User: The target is an XRE family transcriptional regulator.

Target sequence: MNNTVLEFEDQIGLKPTSACRLMGVAYSTYAQYRSGRRDLPLYHEHHMRALLLLAKGELRSLILEYVDDL

Starting antibody Fv, with each chain numbered sequentially: VH: QVQLQESGPGLVKPSQTLSLTCTVSGYSISRYGEYNWIRQHPGKGLEWIGYILAGGRTNYNPSLKSRVTISRDTSKNQFSLKLSSVTAADTAVYYCARENWNSSYWGQGTLVTVSS VL: DVVMTQSPLSLPVTLGQPASISCRSSQSLLYNGVDNFLEWFQQRPGQSPRLLIYGASTRASGVPDRFSGSGSGTDFTLKISRVEAEDVGVYYCYQTYKYPPTFGQGTKLEIK

In silico complex, binder last:
Amino acid sequence: MNNTVLEFEDQIGLKPTSACRLMGVAYSTYAQYRSGRRDLPLYHEHHMRALLLLAKGELRSLILEYVDDL
Amino acid sequence: QVQLQESGPGLVKPSQTLSLTCTVSGYSISRYGEYNWIRQHPGKGLEWIGYILAGGRTNYNPSLKSRVTISRDTSKNQFSLKLSSVTAADTAVYYCARENWNSSYWGQGTLVTVSS
Amino acid sequence: DVVMTQSPLSLPVTLGQPASISCRSSQSLLYNGVDNFLEWFQQRPGQSPRLLIYGASTRASGVPDRFSGSGSGTDFTLKISRVEAEDVGVYYCYQTYKYPPTFGQGTKLEIK
């Protein structure tokens, strides 16, 4: 299991199927990052870190824009 | 479970600096969240003072901005409020709160009285 | 600043009866046609505020389903379908659309 991916999900409060949509990553690829079967690219790690710097309203706006199934 | 606890002097003299600390347990303040200070005036409502984000960015109520500093010490898992040049109008119950897009956790609050 | 106006300011209710609290904002809180940056808090006597509703209508985790929120833009309502003794306290609406975030003046709910 990739701790960076798991910590991201826990911090933003999204299940994996929603978190992948926020990241713009197909679920099958995201699941491979999550499991550790595929190394998480640095640009995705940077993206996750950037999202975790947002104020709650900024993050909520992005979630609602990209995640259909809350 | 995430818990927040305010601490600091309950009595502050006019013109001095009000200084409060929020100690967070069960959650690292380096993790995502808005780490807020909010106050509740006697017989009045709630007023947002400002926040510090997990990355260190701050935002302050414009009405207080010239007198407010919010900071953090991640090694102690604490974030702090300083409000300078206080008057009786700053007498209130002060809360710290961690907020994200879908949840909100508040401390119990601490009364600060500004009096000679 | 965005002004949040609650009505009524005092709300005596008989146990088991419904309660309704209105909140109006001086500016629209609707973002991108879909999300309202409006929250409801409950403050029981002697306690700190507790989040009940976010996004105008979504219950926070652990909030009983007798609480519901509705409205959009500038007019919002919190409803309690059947008031219980534990519901006594002050209810605040809170906007997070524009800085500074601002609270309504509160509605005190009492059992008569």
């Amino acid at each position: 299991m990739n701790n960076t991916v798991l910590e991201f999900e826990d911090q933003i409060g999204l299940k994996p199927t929603s978190a992948c949509r926020l990241m713009g990553v197909a679920y099958s690829t995201y699941a491979q990052y999550r499991s550790g079967r595929r190394d998480l690219p640095l640009y995705h790690e940077h993206h996750m870190r950037a999202l975790l710097l947002l104020a709650k309203g900024e993050l909520r706006s992005l979630i609602l824009e990209y995640v259909d199934d809350l | 479970q995430v818990q927040l606890q305010e601490s600091g002097p309950g009595l502050v003299k006019p013109s001095q600096t009000l200084s409060l600390t929020c100690t967070v347990s069960g959650y690292s303040i380096s993790r995502y969240g808005e780490y807020n200070w909010i106050r509740q005036h006697p017989g009045k409502g709630l007023e947002w003072i400002g926040y510090i984000l997990a990355g260190g960015r701050t935002n302050y109520n414009p009405s207080l901005k010239s007198r407010v500093t919010i900071s953090r010490d991640t090694s102690k898992n604490q974030f702090s409020l300083k409000l300078s040049s206080v008057t009786a109008a700053d007498t209130a119950v002060y809360y710290c709160a961690r907020e994200n897009w879908n949840s909100s956790y508040w401390g119990q609050g601490t009364l600060v009285t500004v009096s000679s | 600043d965005v002004v949040m106006t609650q009505s009524p300011l005092s709300l005596p209710v008989t146990l088991g009866q419904p309660a309704s609290i209105s909140c109006r904002s001086s500016q629209s809180l609707l973002y991108n046609g879909v999300d309202n940056f409006l929250e409801w808090f409950q403050q029981r006597p002697g306690q700190s505020p507790r989040l009940l509703i976010y996004g105008a209508s979504t219950r926070a985790s652990g909030v009983p389903d007798r609480f519901s929120g509705s409205g959009s833009g500038t007019d919002f309502t919190l409803k309690i379908s059947r008031v219980e003794a534990e519901d006594v306290g002050v209810y605040y609406c809170y906007q997070t659309y524009k800085y500074p975030p601002t609270f309504g003046q509160g509605t005190k709910l009492e059992i008569k």

Expert: All structures and effects described here come from computation, and none has been measured in an experiment.

User: What does heavy R57Q with light D35S do?

Expert: This mutant scores above the starting design and becomes the template. Heavy R57, in CDR-H2, gives up its salt bridge to target E58. In CDR-L1, light S35 hydrogen-bonds to target S61, where aspartate paired with R60 and lay against L64. Heavy W101 gains a backbone hydrogen bond to target R60, and light V34 reaches E65. These small adjustments may offset the two lost salt bridges.

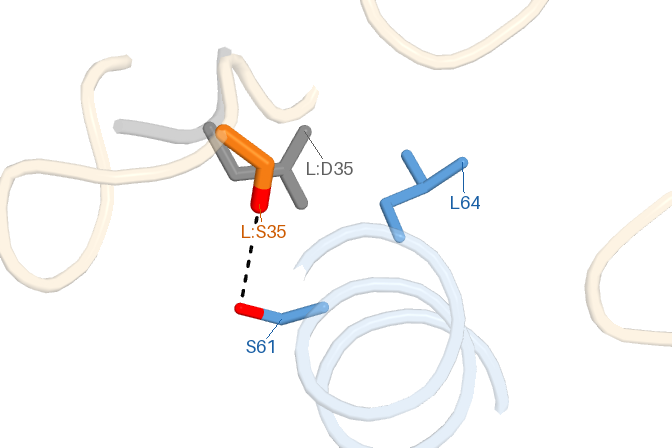
Light D35S near target S61 and L64, with the old side chain gray, the new one orange and target residues blue. Here and below, any dashes link polar atoms that lie close in one sampled model; only those that persist from model to model count as bonds in the text.

User: How about heavy Y32L/E34V, both in CDR-H1?

Expert: It scores far below the template, with no reliable binding pose. Heavy Y32 lay against target Q11, L52 and L59 and hydrogen-bonded to Q11 and the backbone of L54 and K56. Heavy E34 also bonded to that K56 backbone. Leucine and valine have no polar side-chain groups, which probably undoes this network.

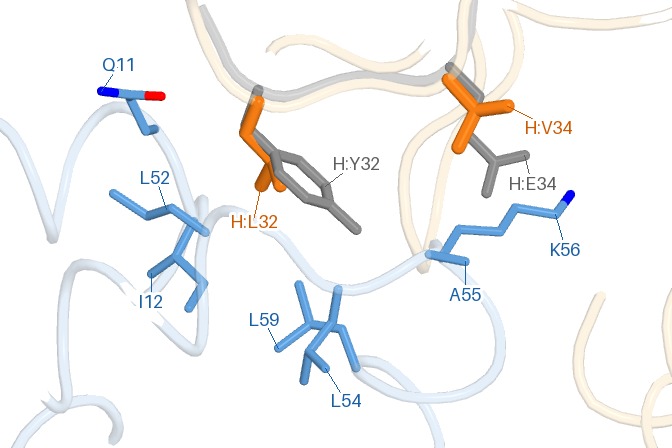
Heavy Y32L/E34V with target Q11, I12, L52, L54, A55, K56 and L59.

User: And heavy Y51F with light S35N?

Expert: That is a poorer predicted binder. Light N35 still rests against target S61 but lacks serine's hydrogen bond. Heavy Y51, in CDR-H2, only grazed target A55, and phenylalanine makes no lasting contact. The missing bond is a plausible cause, though the tyrosine hydroxyl could also matter.

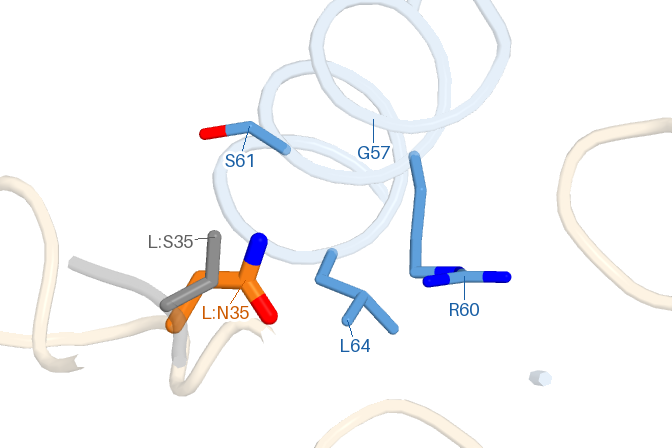
Light S35N with target G57, R60, S61 and L64.

User: What happens with light Y31N/S35Q?

Expert: It scores about level with the template, which stays. The longer light Q35 hydrogen-bonds to target R60, S61 and the G57 backbone, and lies against L64. However, light N31 gives up most of tyrosine's contact with target S61, and light T96 leaves K56. Gains and losses may cancel.

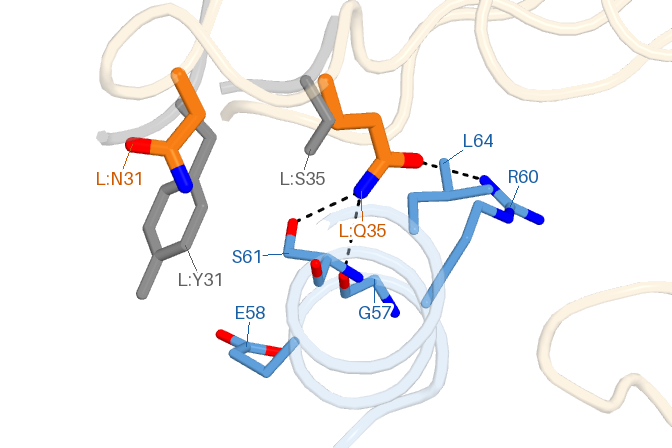
Light Y31N/S35Q with target G57, E58, R60, S61 and L64.

User: What about heavy E99D with light Y31Q?

Expert: This pair is expected to be a stronger binder and is carried forward. Heavy D99, in CDR-H3, keeps the salt bridge to target K56 despite being shorter. Light Q31 trades tyrosine's packing on target S61 for a hydrogen bond to E58, while light V34 loses E65. A flexible amide may suit this polar stretch of helix, but neither replacement is tested alone.

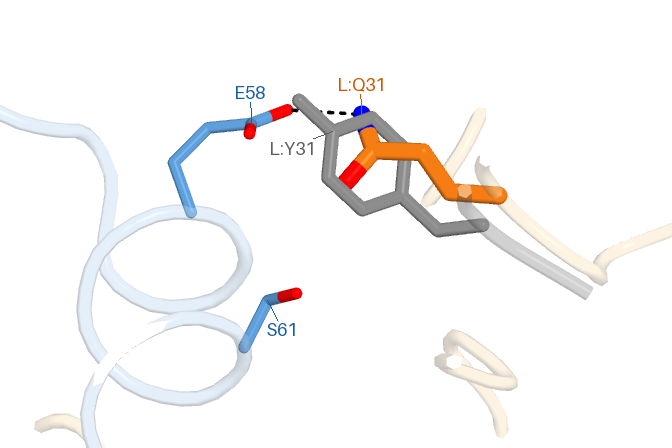
Light Y31Q with target E58 and S61.

User: How does heavy R31Q/Y32L with light E39R/G55I fare?

Expert: It is a much poorer predicted binder, and its placement on the target is uncertain. Heavy R31 formed salt bridges with target E7 and D10, which neutral glutamine cannot do, and the heavy Y32 ring is gone again. Light E39 paired with target K56 and R60, so arginine there would face like charges. Isoleucine at light 55 adds bulk near target R60. Any of these could be responsible.

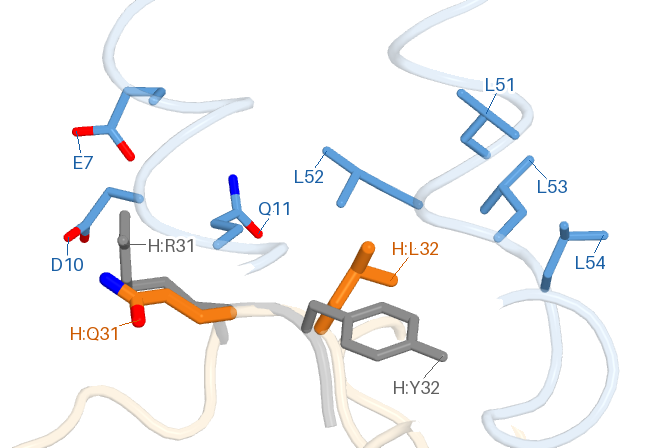
Heavy R31Q/Y32L laid onto the template's pose, with target E7, D10, Q11 and L51 to L54.

User: And light S35D/Y97L?

Expert: The mutant scores below the template. Light D35 regains target R60 and L64 and keeps a hydrogen bond to S61. Meanwhile light E39 loses its own salt bridge to target R60, and light Q31 its bond to E58, so the aspartate may only redistribute interactions. Light 97, in CDR-L3, has no steady contact as either residue.

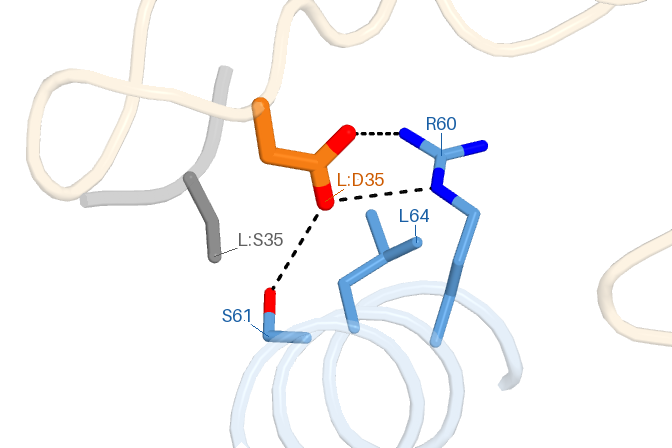
Light S35D with target R60, S61 and L64.

User: What comes of light S35W/Y54F?

Expert: Predicted binding is much weaker. Light W35 leans on target L64 but loses the hydrogen bond to S61. Framework residue light Y54 lay against target R60, which phenylalanine no longer holds, and light Q31 loses target E58. A few new heavy-chain contacts do not compensate. Tryptophan may be too bulky for this site.

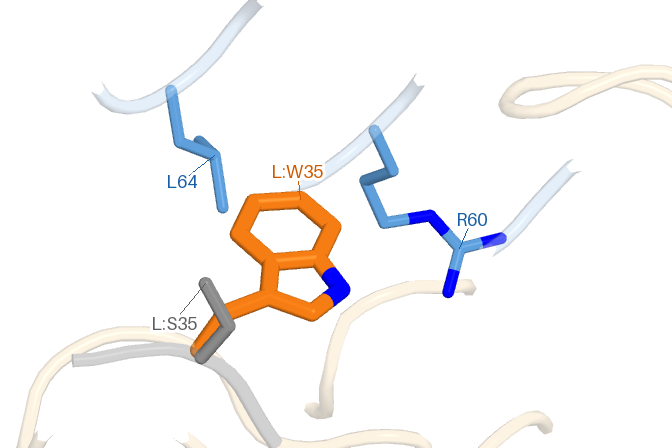
Light S35W with target R60 and L64, the old binder laid onto the new pose.

User: Suppose light S35D/Y97L comes with heavy Q57R/N100A?

Expert: That makes a better predicted binder, and all four replacements enter the template. Heavy R57 and light D35 restore salt bridges to target E58 and R60. Heavy A100 replaces a CDR-H3 asparagine that only brushed the target. Heavy E34 and L53 settle against target A55, although heavy Y32 loses its bonds to the L54 and K56 backbone. Since the light pair alone lowered the score, the heavy pair appears to make the difference, through either or both of its replacements.

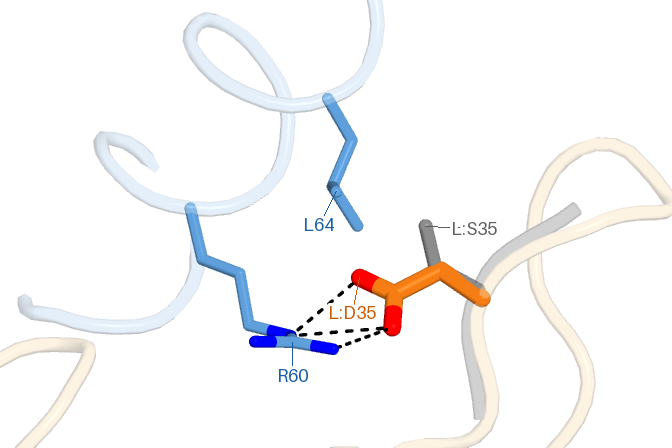
Light S35D with target R60 and L64, the old binder laid onto the new pose.

User: What of heavy R31K/G55K with light F37H/Y54D?

Expert: It falls far below the template in score, and the contacts explain little. Heavy K31 keeps both salt bridges to target E7 and D10, and heavy K55 meets target L53. Light H37 stays against target G57 and adds a hydrogen bond to S61. The visible losses are light 54 on target R60 and heavy L53 on target A55. Partly burying new polar groups could carry a cost.

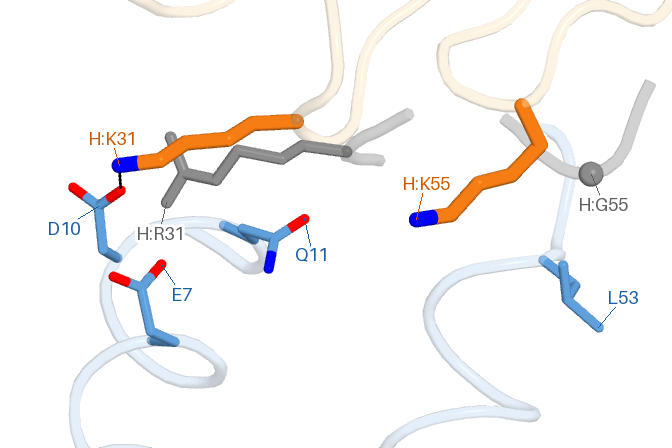
Heavy R31K/G55K with target E7, D10, Q11 and L53.

User: And heavy Y51I with light G55Y?

Expert: This is expected to be a far weaker binder, with no dependable pose. Heavy Y51 and light G55, in CDR-L2, made only glancing contact with target A55 and R60, respectively. A ring in place of glycine may crowd the interface, or heavy Y51 may support neighbouring loops.

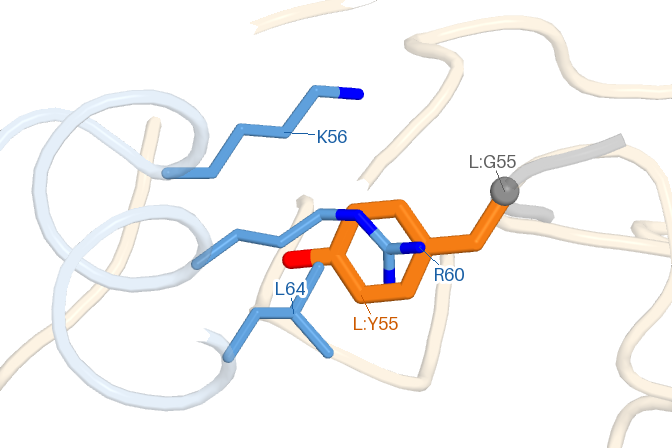
Light G55Y laid onto the template's pose, with target K56, R60 and L64.

User: How does heavy E34K/Y51D do?

Expert: It scores far lower, and the model cannot place it with confidence. Heavy E34 lay against target A55 and K56 and hydrogen-bonded to the K56 backbone. Lysine cannot accept that bond and brings positive charge toward another lysine. Aspartate at heavy 51 also removes a ring near target A55, so the cause may be shared.

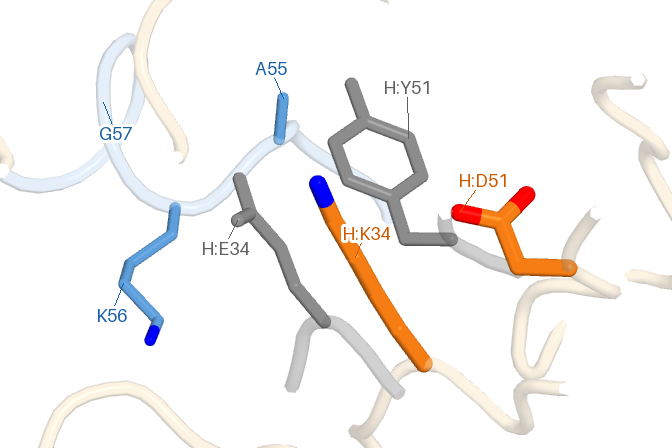
Heavy E34K/Y51D with target A55, K56 and G57.

User: What about heavy Y27R/Y32N/L53R with light D35S?

Expert: The result is a much poorer predicted binder. Heavy N32 still touches target Q11 but loses the hydrogen bond and the hydrophobic contacts with L52 and L59. Light S35 gives up target R60 and L64, and light Q31 loses its bond, by now to S61. Heavy R27 remains peripheral, and heavy R53 rests on target A55 as leucine did. Serine at light 35 was tolerated earlier, making the lost heavy Y32 ring a likelier cause.

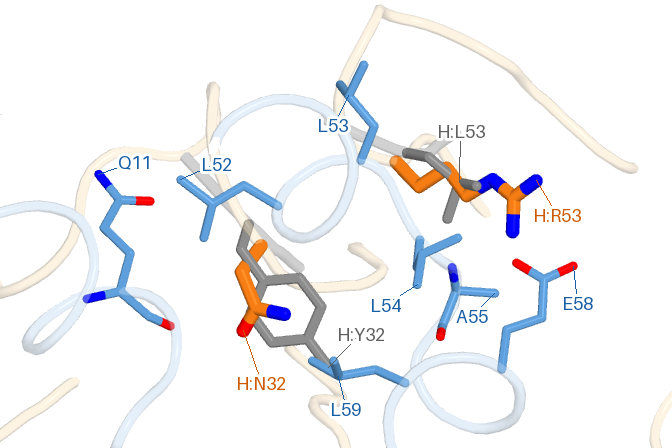
Heavy Y32N/L53R with target Q11, L52 to A55, E58 and L59.

User: And heavy D99E with light Y54M?

Expert: This mutant scores above the template and replaces it. Heavy E99 holds target K56 with a salt bridge and packing, as aspartate did. Light M54 only skims target R60, and light D35 keeps its salt bridge to R60 with less packing. No new contact accounts for the gain, but close packing of light 54 on that arginine appears dispensable.

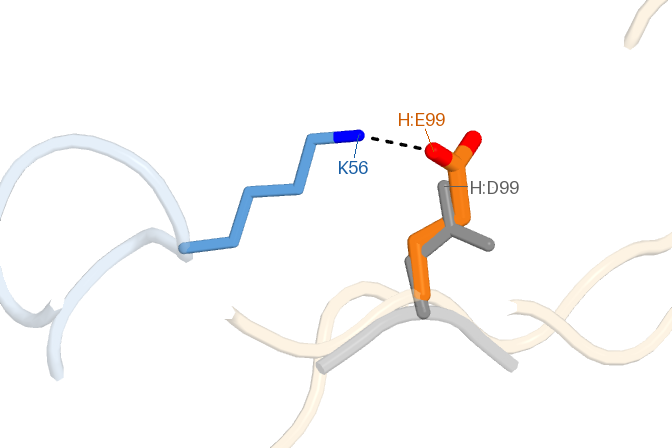
Heavy D99E with target K56.

User: What does heavy L53I with light D35L/E39L/Y94L give?

Expert: A far weaker binder is expected. Leucines at light 35 and 39 remove the salt bridges to target R60 and K56, though light L35 still lies against S61 and L64. Light L94 and T96 lose touch with target K56, and heavy I53 leaves A55. Stripping acidic partners from the two basic residues probably costs the most.

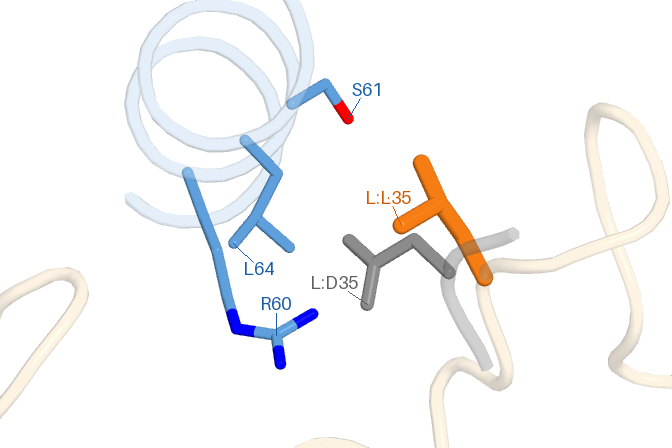
Light D35L with target R60, S61 and L64.

User: How about heavy R31K with light D35Y?

Expert: Its score is far below the template's. Heavy K31 pairs with target E7 but here misses D10, whereas arginine's broad guanidinium group engaged both. Light Y35 lies against target R60 and L64 without a salt bridge. Weaker charge pairing at both sites is a likely explanation.

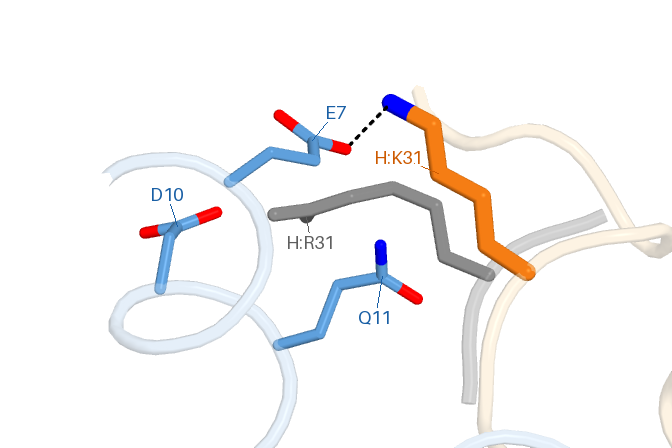
Heavy R31K with target E7, D10 and Q11.

User: And heavy R31I with light F37Y?

Expert: It is a much poorer predicted binder. Heavy I31 keeps the contact with target Q11 but loses both salt bridges. Light Y37, in CDR-L1, stays on target G57 and adds hydrogen bonds to its backbone and to S61. Those apparently cannot make up for leaving target E7 and D10 unpaired.

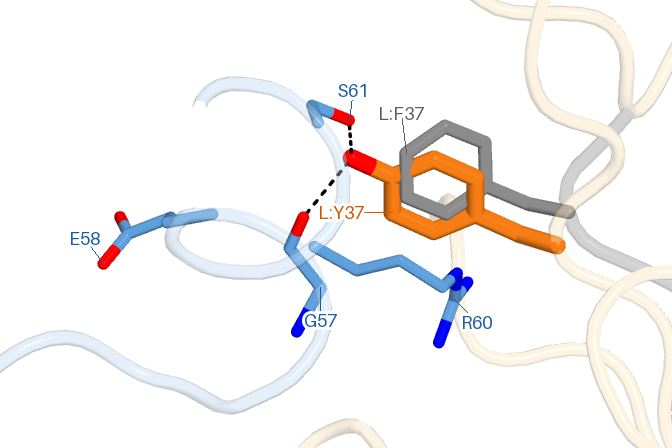
Light F37Y with target G57, E58, R60 and S61.

User: Which design is best overall?

Expert: The template formed by heavy D99E with light Y54M, which scores far above the start and has a confidently predicted interface. After the reversions, it differs from the start by heavy N100A and light Y31Q/Y54M/Y97L.

Final sequence: VH: QVQLQESGPGLVKPSQTLSLTCTVSGYSISRYGEYNWIRQHPGKGLEWIGYILAGGRTNYNPSLKSRVTISRDTSKNQFSLKLSSVTAADTAVYYCAREAWNSSYWGQGTLVTVSS VL: DVVMTQSPLSLPVTLGQPASISCRSSQSLLQNGVDNFLEWFQQRPGQSPRLLIMGASTRASGVPDRFSGSGSGTDFTLKISRVEAEDVGVYYCYQTLKYPPTFGQGTKLEIK

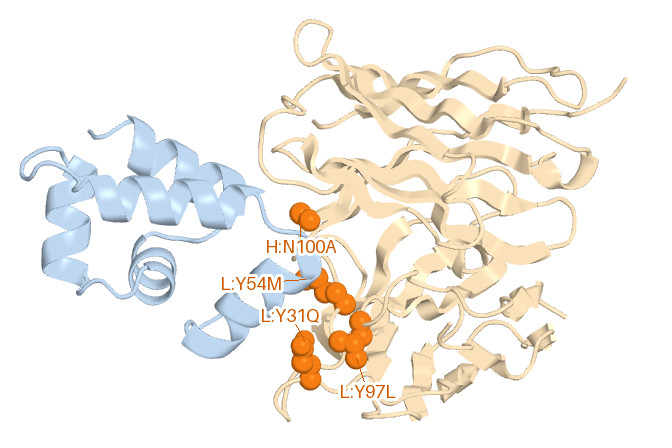
The final complex, with the target pale blue, the binder pale orange and side chains that differ from the start as orange spheres.

User: What does this target want from a binder?

Expert: The predictions favor matched charges around aromatic anchors, although replacements always came in groups, so single-position preferences are inferences. Target K56 takes acidic partners at light 39 and heavy 99, where glutamate or aspartate fits, and its backbone bonds to heavy E34. Target E7 and D10 favor arginine at heavy 31. Heavy Y32 covers target Q11, L52 and L59, while heavy W101, never varied, lies against L14, L59, R60, I63 and L70.

Along the target helix from G57 to L64, the favored arrangement is light F37 on G57, heavy R57 on E58, light D35 on R60 and light Q31 on S61. The two salt bridges there are more negotiable, and light 35 also tolerates serine or glutamine in some combinations.

The predictions argue against replacing heavy R31 or Y32, and against neutralizing or reversing heavy E34 or light E39. They also disfavor large hydrophobic residues at light 35, bulk at light G55, and replacing heavy Y51 despite its modest contact.